The target is a DUF433 domain-containing protein from Chloroflexota. Its site is a largely helical surface where aromatic side chains lie among acidic ones, and the binder is a 126-residue nanobody (VHH). Residues are numbered sequentially along each chain, not by an antibody scheme. All structures and effects on binding described here are computed predictions, not laboratory measurements.

Target sequence: MTIERTTHPYIIRNTAIYAGEPIIEGTRTTVRHVILLFQSGQDPEEIADSQHLSLAQVYDAISYFYDHEEEIRHYISHGE

Starting nanobody: QVQLQESGGGLVAAGGSLRLSCAASGNTSGIIMEGWYRQAPGKERELVASIIHGIGTKYADSVKGRFTISRDNAKNTVYLAMASLKPEDTAVYYCAALTLSDIRRDGRGLKNAPYWGQGTQVTVSS

In silico complex, binder last:
Amino acid sequence: MTIERTTHPYIIRNTAIYAGEPIIEGTRTTVRHVILLFQSGQDPEEIADSQHLSLAQVYDAISYFYDHEEEIRHYISHGE
Amino acid sequence: QVQLQESGGGLVAAGGSLRLSCAASGNTSGIIMEGWYRQAPGKERELVASIIHGIGTKYADSVKGRFTISRDNAKNTVYLAMASLKPEDTAVYYCAALTLSDIRRDGRGLKNAPYWGQGTQVTVSS
Repeated sequence: MTIERTTHPYIIRNTAIYAGEPIIEGTRTTVRHVILLFQSGQDPEEIADSQHLSLAQVYDAISYFYDHEEEIRHYISHGE
Repeated sequence: QVQLQESGGGLVAAGGSLRLSCAASGNTSGIIMEGWYRQAPGKERELVASIIHGIGTKYADSVKGRFTISRDNAKNTVYLAMASLKPEDTAVYYCAALTLSDIRRDGRGLKNAPYWGQGTQVTVSS
């Protein structure tokens, strides 16, 4: 198991969790999942509440998405 | 700094349509989230619709199926197409914008965005 920190304070990779897909530290919630919830019509506050996250964590996932758009869109498209 | 200016409000009969515009100027390249809020006299300001660029849109339940938010990237303008208008849609409509740097700095949401327009009045007569 290898934990890799990213430049985003709440986003890490853990090789034991979803093969290292970017997640919010301390959770099993992926950046991909957060983006899919936005695409389903939820707003940041609804996502924070339903996923038991802070707004800072939710917005850090959005920030990560814009810095790593190709990577996250790949996860969205290939869904595993 | 970002400046927002709403337009397109007015008086319209129930069942009618309007399209609101919110033109952004200034340092607009960092805007990633925009939305429309409305405030009727004596009521709290409420979210009507929002858009997160390249990701998705959200609508208040009271406007789903009647209102559509969209964006023209070339004009830095966000629109609210309003159809099947009802007297209860009467309000001052405000646009708000949030930049990526604002999100990175302090995690604030669109409700507490640093950039707001002055508002445009929509009045729906019965």

At the outset, the binder's CDR1 sets I32 against target Y66 and M33 against target P44. In CDR2, I52 and I55 meet target F38, and K58 pairs with target E46. CDR3 brings L100, I103 and R104 to the target helix carrying Y59, S63 and D67. This nanobody is the first working design, and each round mutates whichever design holds that place.

In round 1, T57S leaves the predicted association with the target about level with the working design. The binder's threonine only grazes target F38 and G41, and serine grazes G41, so the missing methyl group probably had little to do. Binder K58 gains a salt bridge to target D43, without evident benefit. The mutation is not kept.

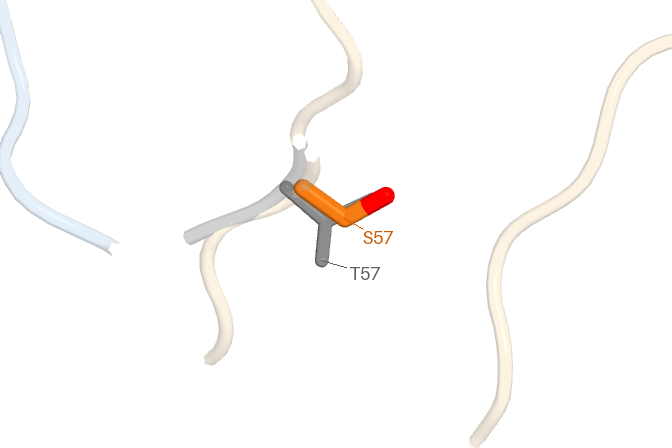
T57S, with no target residue near enough to draw; close-ups show the old side chain in gray, the new one in orange and target residues in blue. Here and below, any dashes link polar atoms that lie close in one sampled model; the text counts only contacts that most of the models share.

Round 2 evaluates G54W/I103L, which is predicted to bind more weakly than the working design. Binder G54 makes a backbone hydrogen bond to target R73, and I103 rests on target Y59, but the mutant cannot be placed reliably. Tryptophan may crowd a turn suited to glycine, although the leucine could also be responsible. Both are dropped.

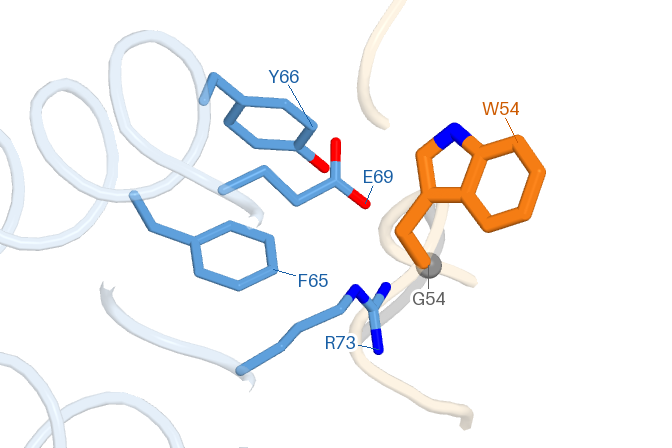
G54W with target F65, Y66, E69 and R73.

With L100F/L110Y in round 3, the binder's modelled hold on the target loosens. Binder L100 sits against target S63 and Y66, while L110 just brushes target Y59. The aromatic replacements yield no dependable pose, so any clash is conjecture, and neither is retained.

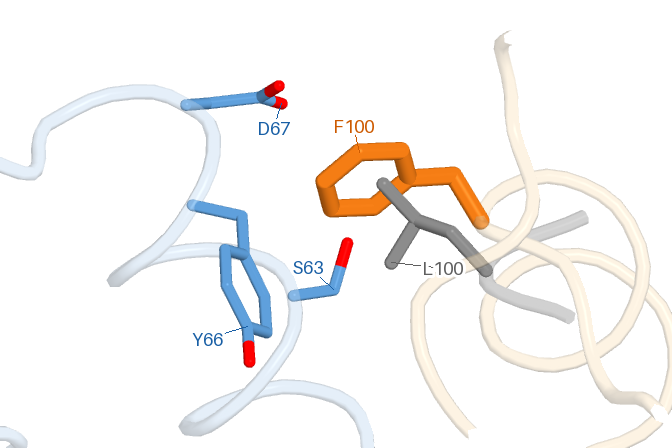
L100F with target S63, Y66 and D67.

The verdict on I55P/T57S in round 4 is reduced predicted binding, and the pair is set aside. Binder I55 nestles among target I35, F38, F65 and Y66, and the mutant's placement is uncertain. Since T57S alone was neutral, proline is the likelier cause: it shortens the hydrophobic side chain and constrains the CDR2 backbone.

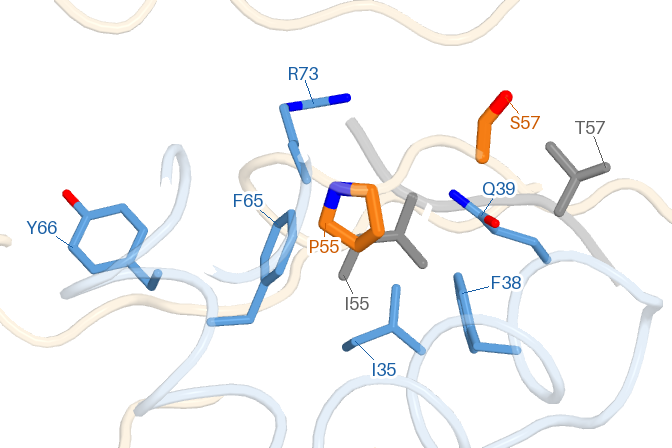
I55P/T57S with target I35, F38, Q39, F65, Y66 and R73.

Honestly, round 5's L110Y mutant looks like a wash in the prediction. Leucine and tyrosine alike only skim target Y59, and the working design keeps leucine. This result points toward L100F as the trouble in round 3, though that mutation is never tested alone.

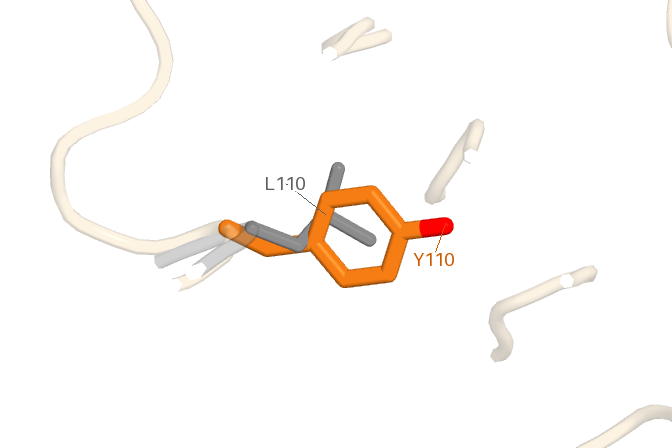
L110Y, with no target residue close enough to appear.

For M33L/L100N in round 6, the computed call is worse. Binder M33 leans on target P44 and L100 on target S63 and Y66, whereas the mutant has no trustworthy pose. Asparagine may be too polar for its spot, or branched leucine may fit less well than flexible methionine. The causes cannot be separated, and neither mutation stays.

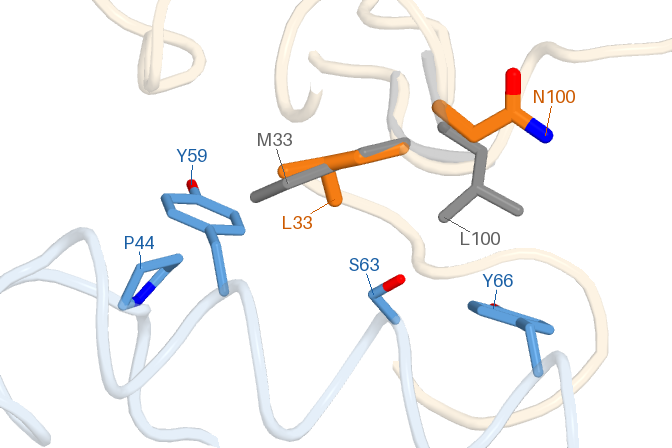
L100N/M33L laid onto the earlier design's pose, with target P44, Y59, S63 and Y66.

Relative to the working design, H53L/R104F in round 7 weakens the predicted association. Binder H53 hydrogen-bonds to target Y66 through backbone, and R104 makes a hydrogen bond to target S63 and a salt bridge to target D67. Phenylalanine can supply neither of arginine's interactions, a plausible cost, but the pose is unresolved and both mutations could contribute. They are discarded.

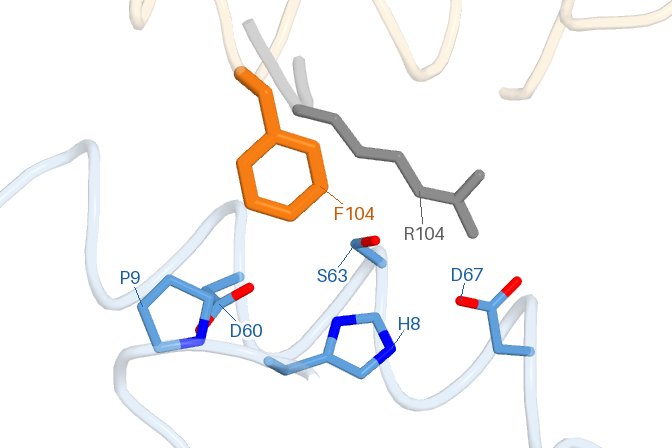
R104F with target H8, P9, D60, S63 and D67.

Round 8 evaluates G56R, and this binder is expected to bind more weakly. The binder's glycine makes only glancing contact with target F38, and no reliable pose emerges with arginine. The turn may need glycine's flexibility or lack room for a long side chain, so G56 remains.

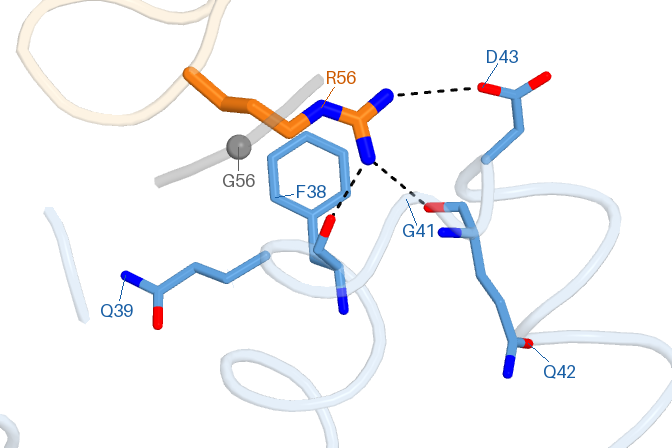
G56R with target F38, Q39, G41, Q42 and D43.

With M33E/I103V in round 9, the predicted hold tightens. Binder E33 keeps methionine's contact with target P44 and also meets target Y59, to which it hydrogen-bonds. V103, though smaller than isoleucine, touches target L55 and A56 as well as Y59. The binder seems to reseat: its I32 gains target Y59, I62 and S63, while its R104 gives up target S63 and D67. The pair shares the credit for now and enters the working design.

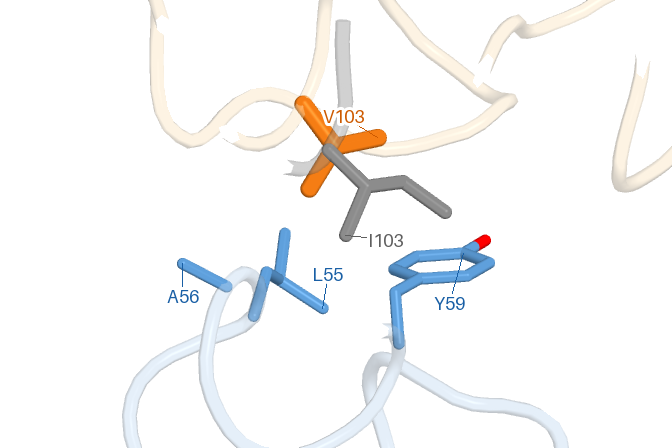
I103V, with the old binder laid onto the new pose, beside target L55, A56 and Y59.

The verdict on T57F in round 10 is essentially unchanged predicted binding. The ring, like the threonine it replaces, hardly reaches target F38, so the added hydrophobic surface apparently goes unused. The binder keeps T57.

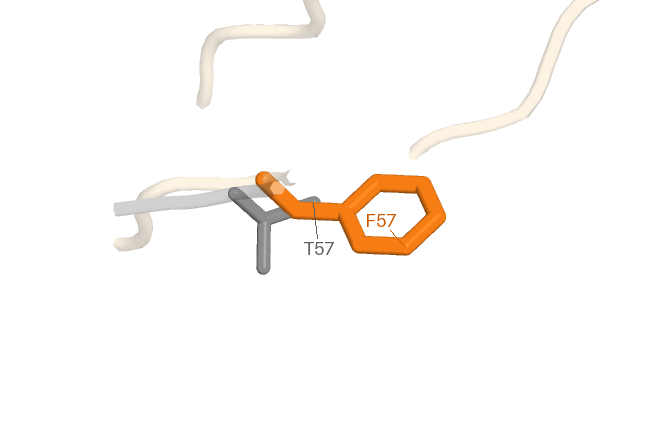
T57F, with no target residue within drawing range.

In round 11, the T57Y mutant also looks like a wash computationally and is not adopted. Tyrosine has the same marginal contact with target F38. Serine, phenylalanine and tyrosine all being neutral suggests that binder position 57 lies at the rim of the interface.

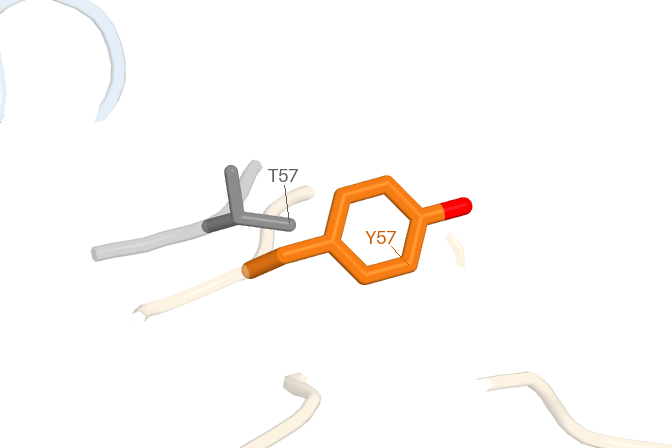
T57Y, again with no target residue near enough to show.

For the reversion E33M in round 12, the predicted call is worse. Methionine still lies against target P44 and Y59, but the hydrogen bond to Y59 disappears, and binder H53 loses its packing against target Y66. With V103 held constant, this isolates a benefit from glutamate, probably because its carboxylate accepts a hydrogen bond from the tyrosine hydroxyl. E33 stays.

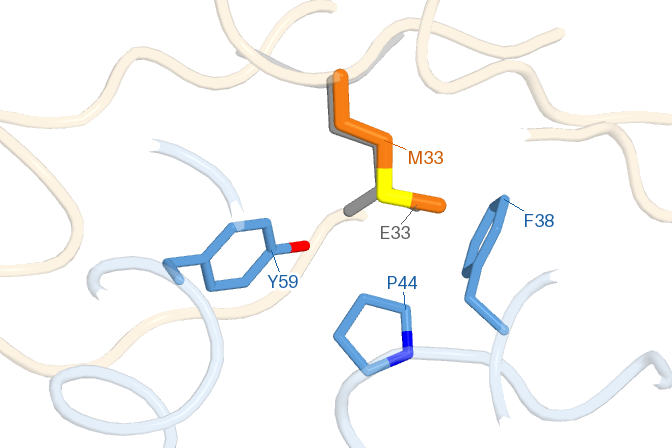
E33M with target F38, P44 and Y59.

Relative to the working design, R104Y in round 13 strengthens the modelled association. By now the binder's arginine rests on target P9 and forms a salt bridge with target D60. Tyrosine lies against target P9, Y10 and D60 and hydrogen-bonds to D60. A ring with a polar tip seems to suit this mixed patch, even though binder G54 loses its backbone bond to target R73. Y104 is carried forward.

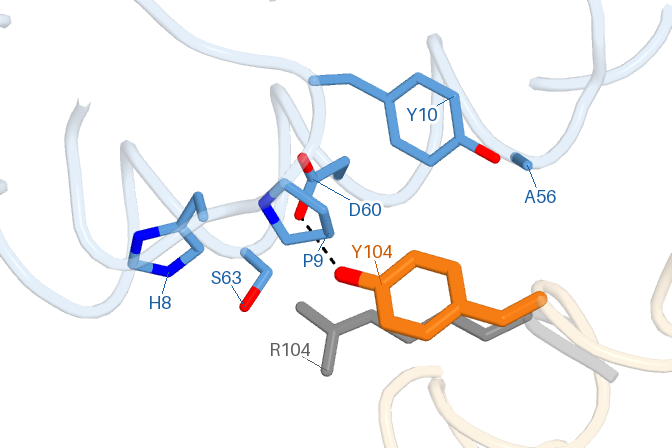
R104Y with target H8, P9, Y10, A56, D60 and S63.

Round 14 evaluates H53L alone, and it is predicted to bind more strongly. In the current pose the binder's histidine scarcely meets target Y66, while leucine packs against it, and binder I52 gains contact with target P44. A nonpolar side chain plausibly covers the ring better. L53 joins the working design, so its part in round 7's weaker pair, on a different background, was a poor guide to its worth here.

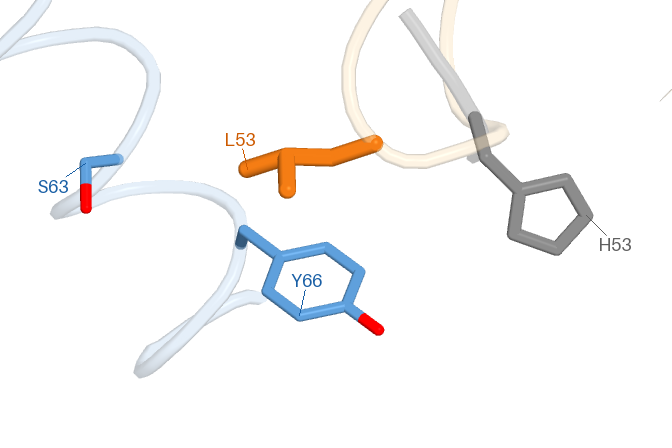
H53L with target S63 and Y66.

With Y104W in round 15, the predicted hold loosens sharply. Tryptophan retains contact with target P9, Y10 and D60 and adds A56, but loses the hydrogen bond to D60. Binder I55 also comes off target Y66. Extra bulk apparently cannot replace a well-placed hydroxyl and may shift the whole binder. Y104 is retained.

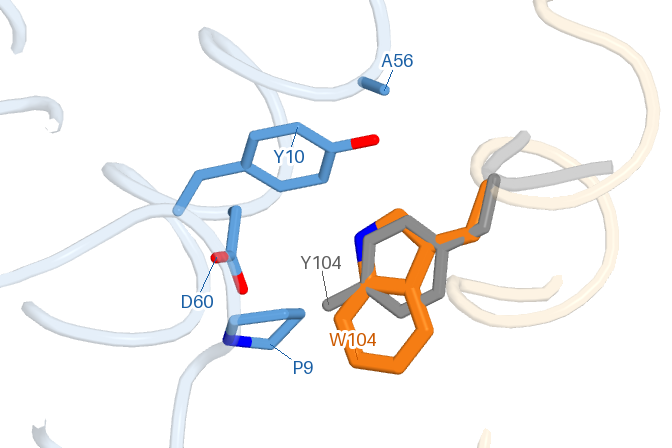
Y104W with target P9, Y10, A56 and D60.

The verdict on L100Y in round 16 is reduced binding in the model. Binder L100 now packs against target Y59, whereas tyrosine merely grazes target S63. New contacts appear elsewhere, including binder K111 with target E45, but binder I55 loses target F65 and binder V103 loses target L55. The larger ring seems to disturb the fit, and leucine stays.

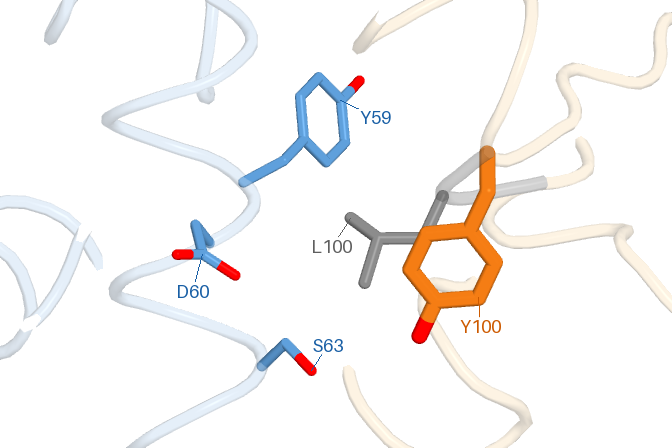
L100Y with target Y59, D60 and S63.

Frankly, round 17's L53Y/G109D mutant looks like a large step backward in predicted binding. Binder Y53 keeps little of leucine's contact with target Y66, and binder I55 leaves that ring too, while gaining target I35 and I62. Binder D109 reaches target L55 more closely than glycine does, but brings a negative charge near target E45. Lost packing and repulsion are both plausible causes, and neither mutation is kept.

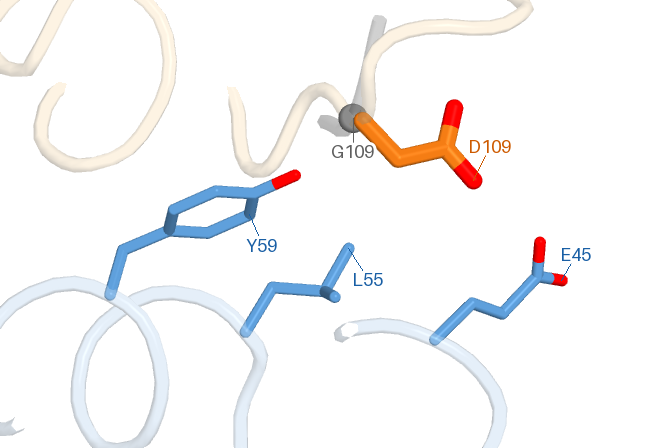
G109D with target E45, L55 and Y59.

For E33P in round 18, the computed call is far worse. Proline cannot make the binder glutamate's hydrogen bond to target Y59, and the complex has no credible pose. Methionine also lacks that bond yet costs less, so proline may additionally distort the backbone. E33 remains.

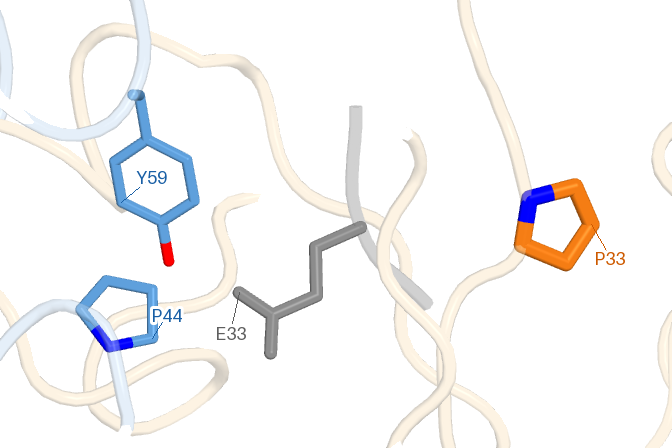
E33P laid onto the earlier design's pose, with target P44 and Y59.

Relative to the working design, G109P/L110M in round 19 strengthens the predicted association. Where binder G109 only brushes target E45, L55 and Y59, proline packs against E45 and L55, adding uncharged surface and perhaps stiffening CDR3. M110 stays as distant from target Y59 as leucine was. The contacts suggest proline as the contributor, but neither mutation is isolated, and both are carried forward.

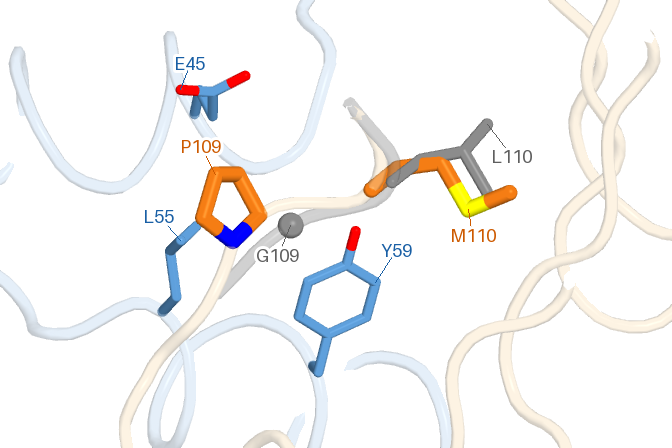
G109P/L110M with target E45, L55 and Y59.

The best design overall is therefore M33E/H53L/I103V/R104Y/G109P/L110M. It is predicted to bind far better than the starting nanobody, with a confidently modelled interface.

Final nanobody: QVQLQESGGGLVAAGGSLRLSCAASGNTSGIIEEGWYRQAPGKERELVASIILGIGTKYADSVKGRFTISRDNAKNTVYLAMASLKPEDTAVYYCAALTLSDVYRDGRPMKNAPYWGQGTQVTVSS

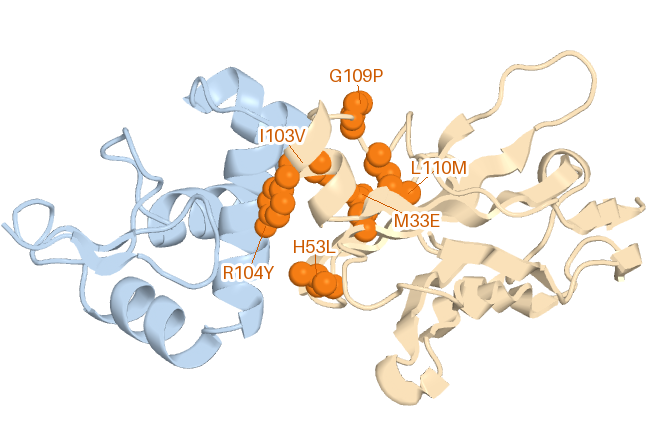
The whole final complex, with the target in pale blue, the binder in pale orange and side chains that differ from the start as orange spheres.

The predictions favor a binder that surrounds target Y59 with aliphatic side chains, here I32, L98, L100 and V103, and offers its hydroxyl a hydrogen-bond acceptor, here E33. On the target's aromatic patch of F38, F65 and Y66, they favor branched hydrophobic residues at binder 52, 53 and 55, with binder K58 pairing with target D43 nearby. At target P9, Y10 and D60, tyrosine at binder 104 does best, combining packing with a hydrogen bond. Beside target E45 and L55, a compact, uncharged residue such as proline at binder 109 appears suitable, though the evidence comes only from paired mutations.

The same predictions argue against proline or methionine at binder 33, arginine at 56, tyrosine at 100 and tryptophan at 104. Less certainly, because they were tested in pairs, they disfavor tyrosine at binder 53, tryptophan at 54, proline at 55, phenylalanine or asparagine at 100, and an acidic residue at 109 facing target E45. Binder positions 57 and 110 tolerate the single substitutions tried, but show no predicted gain from them.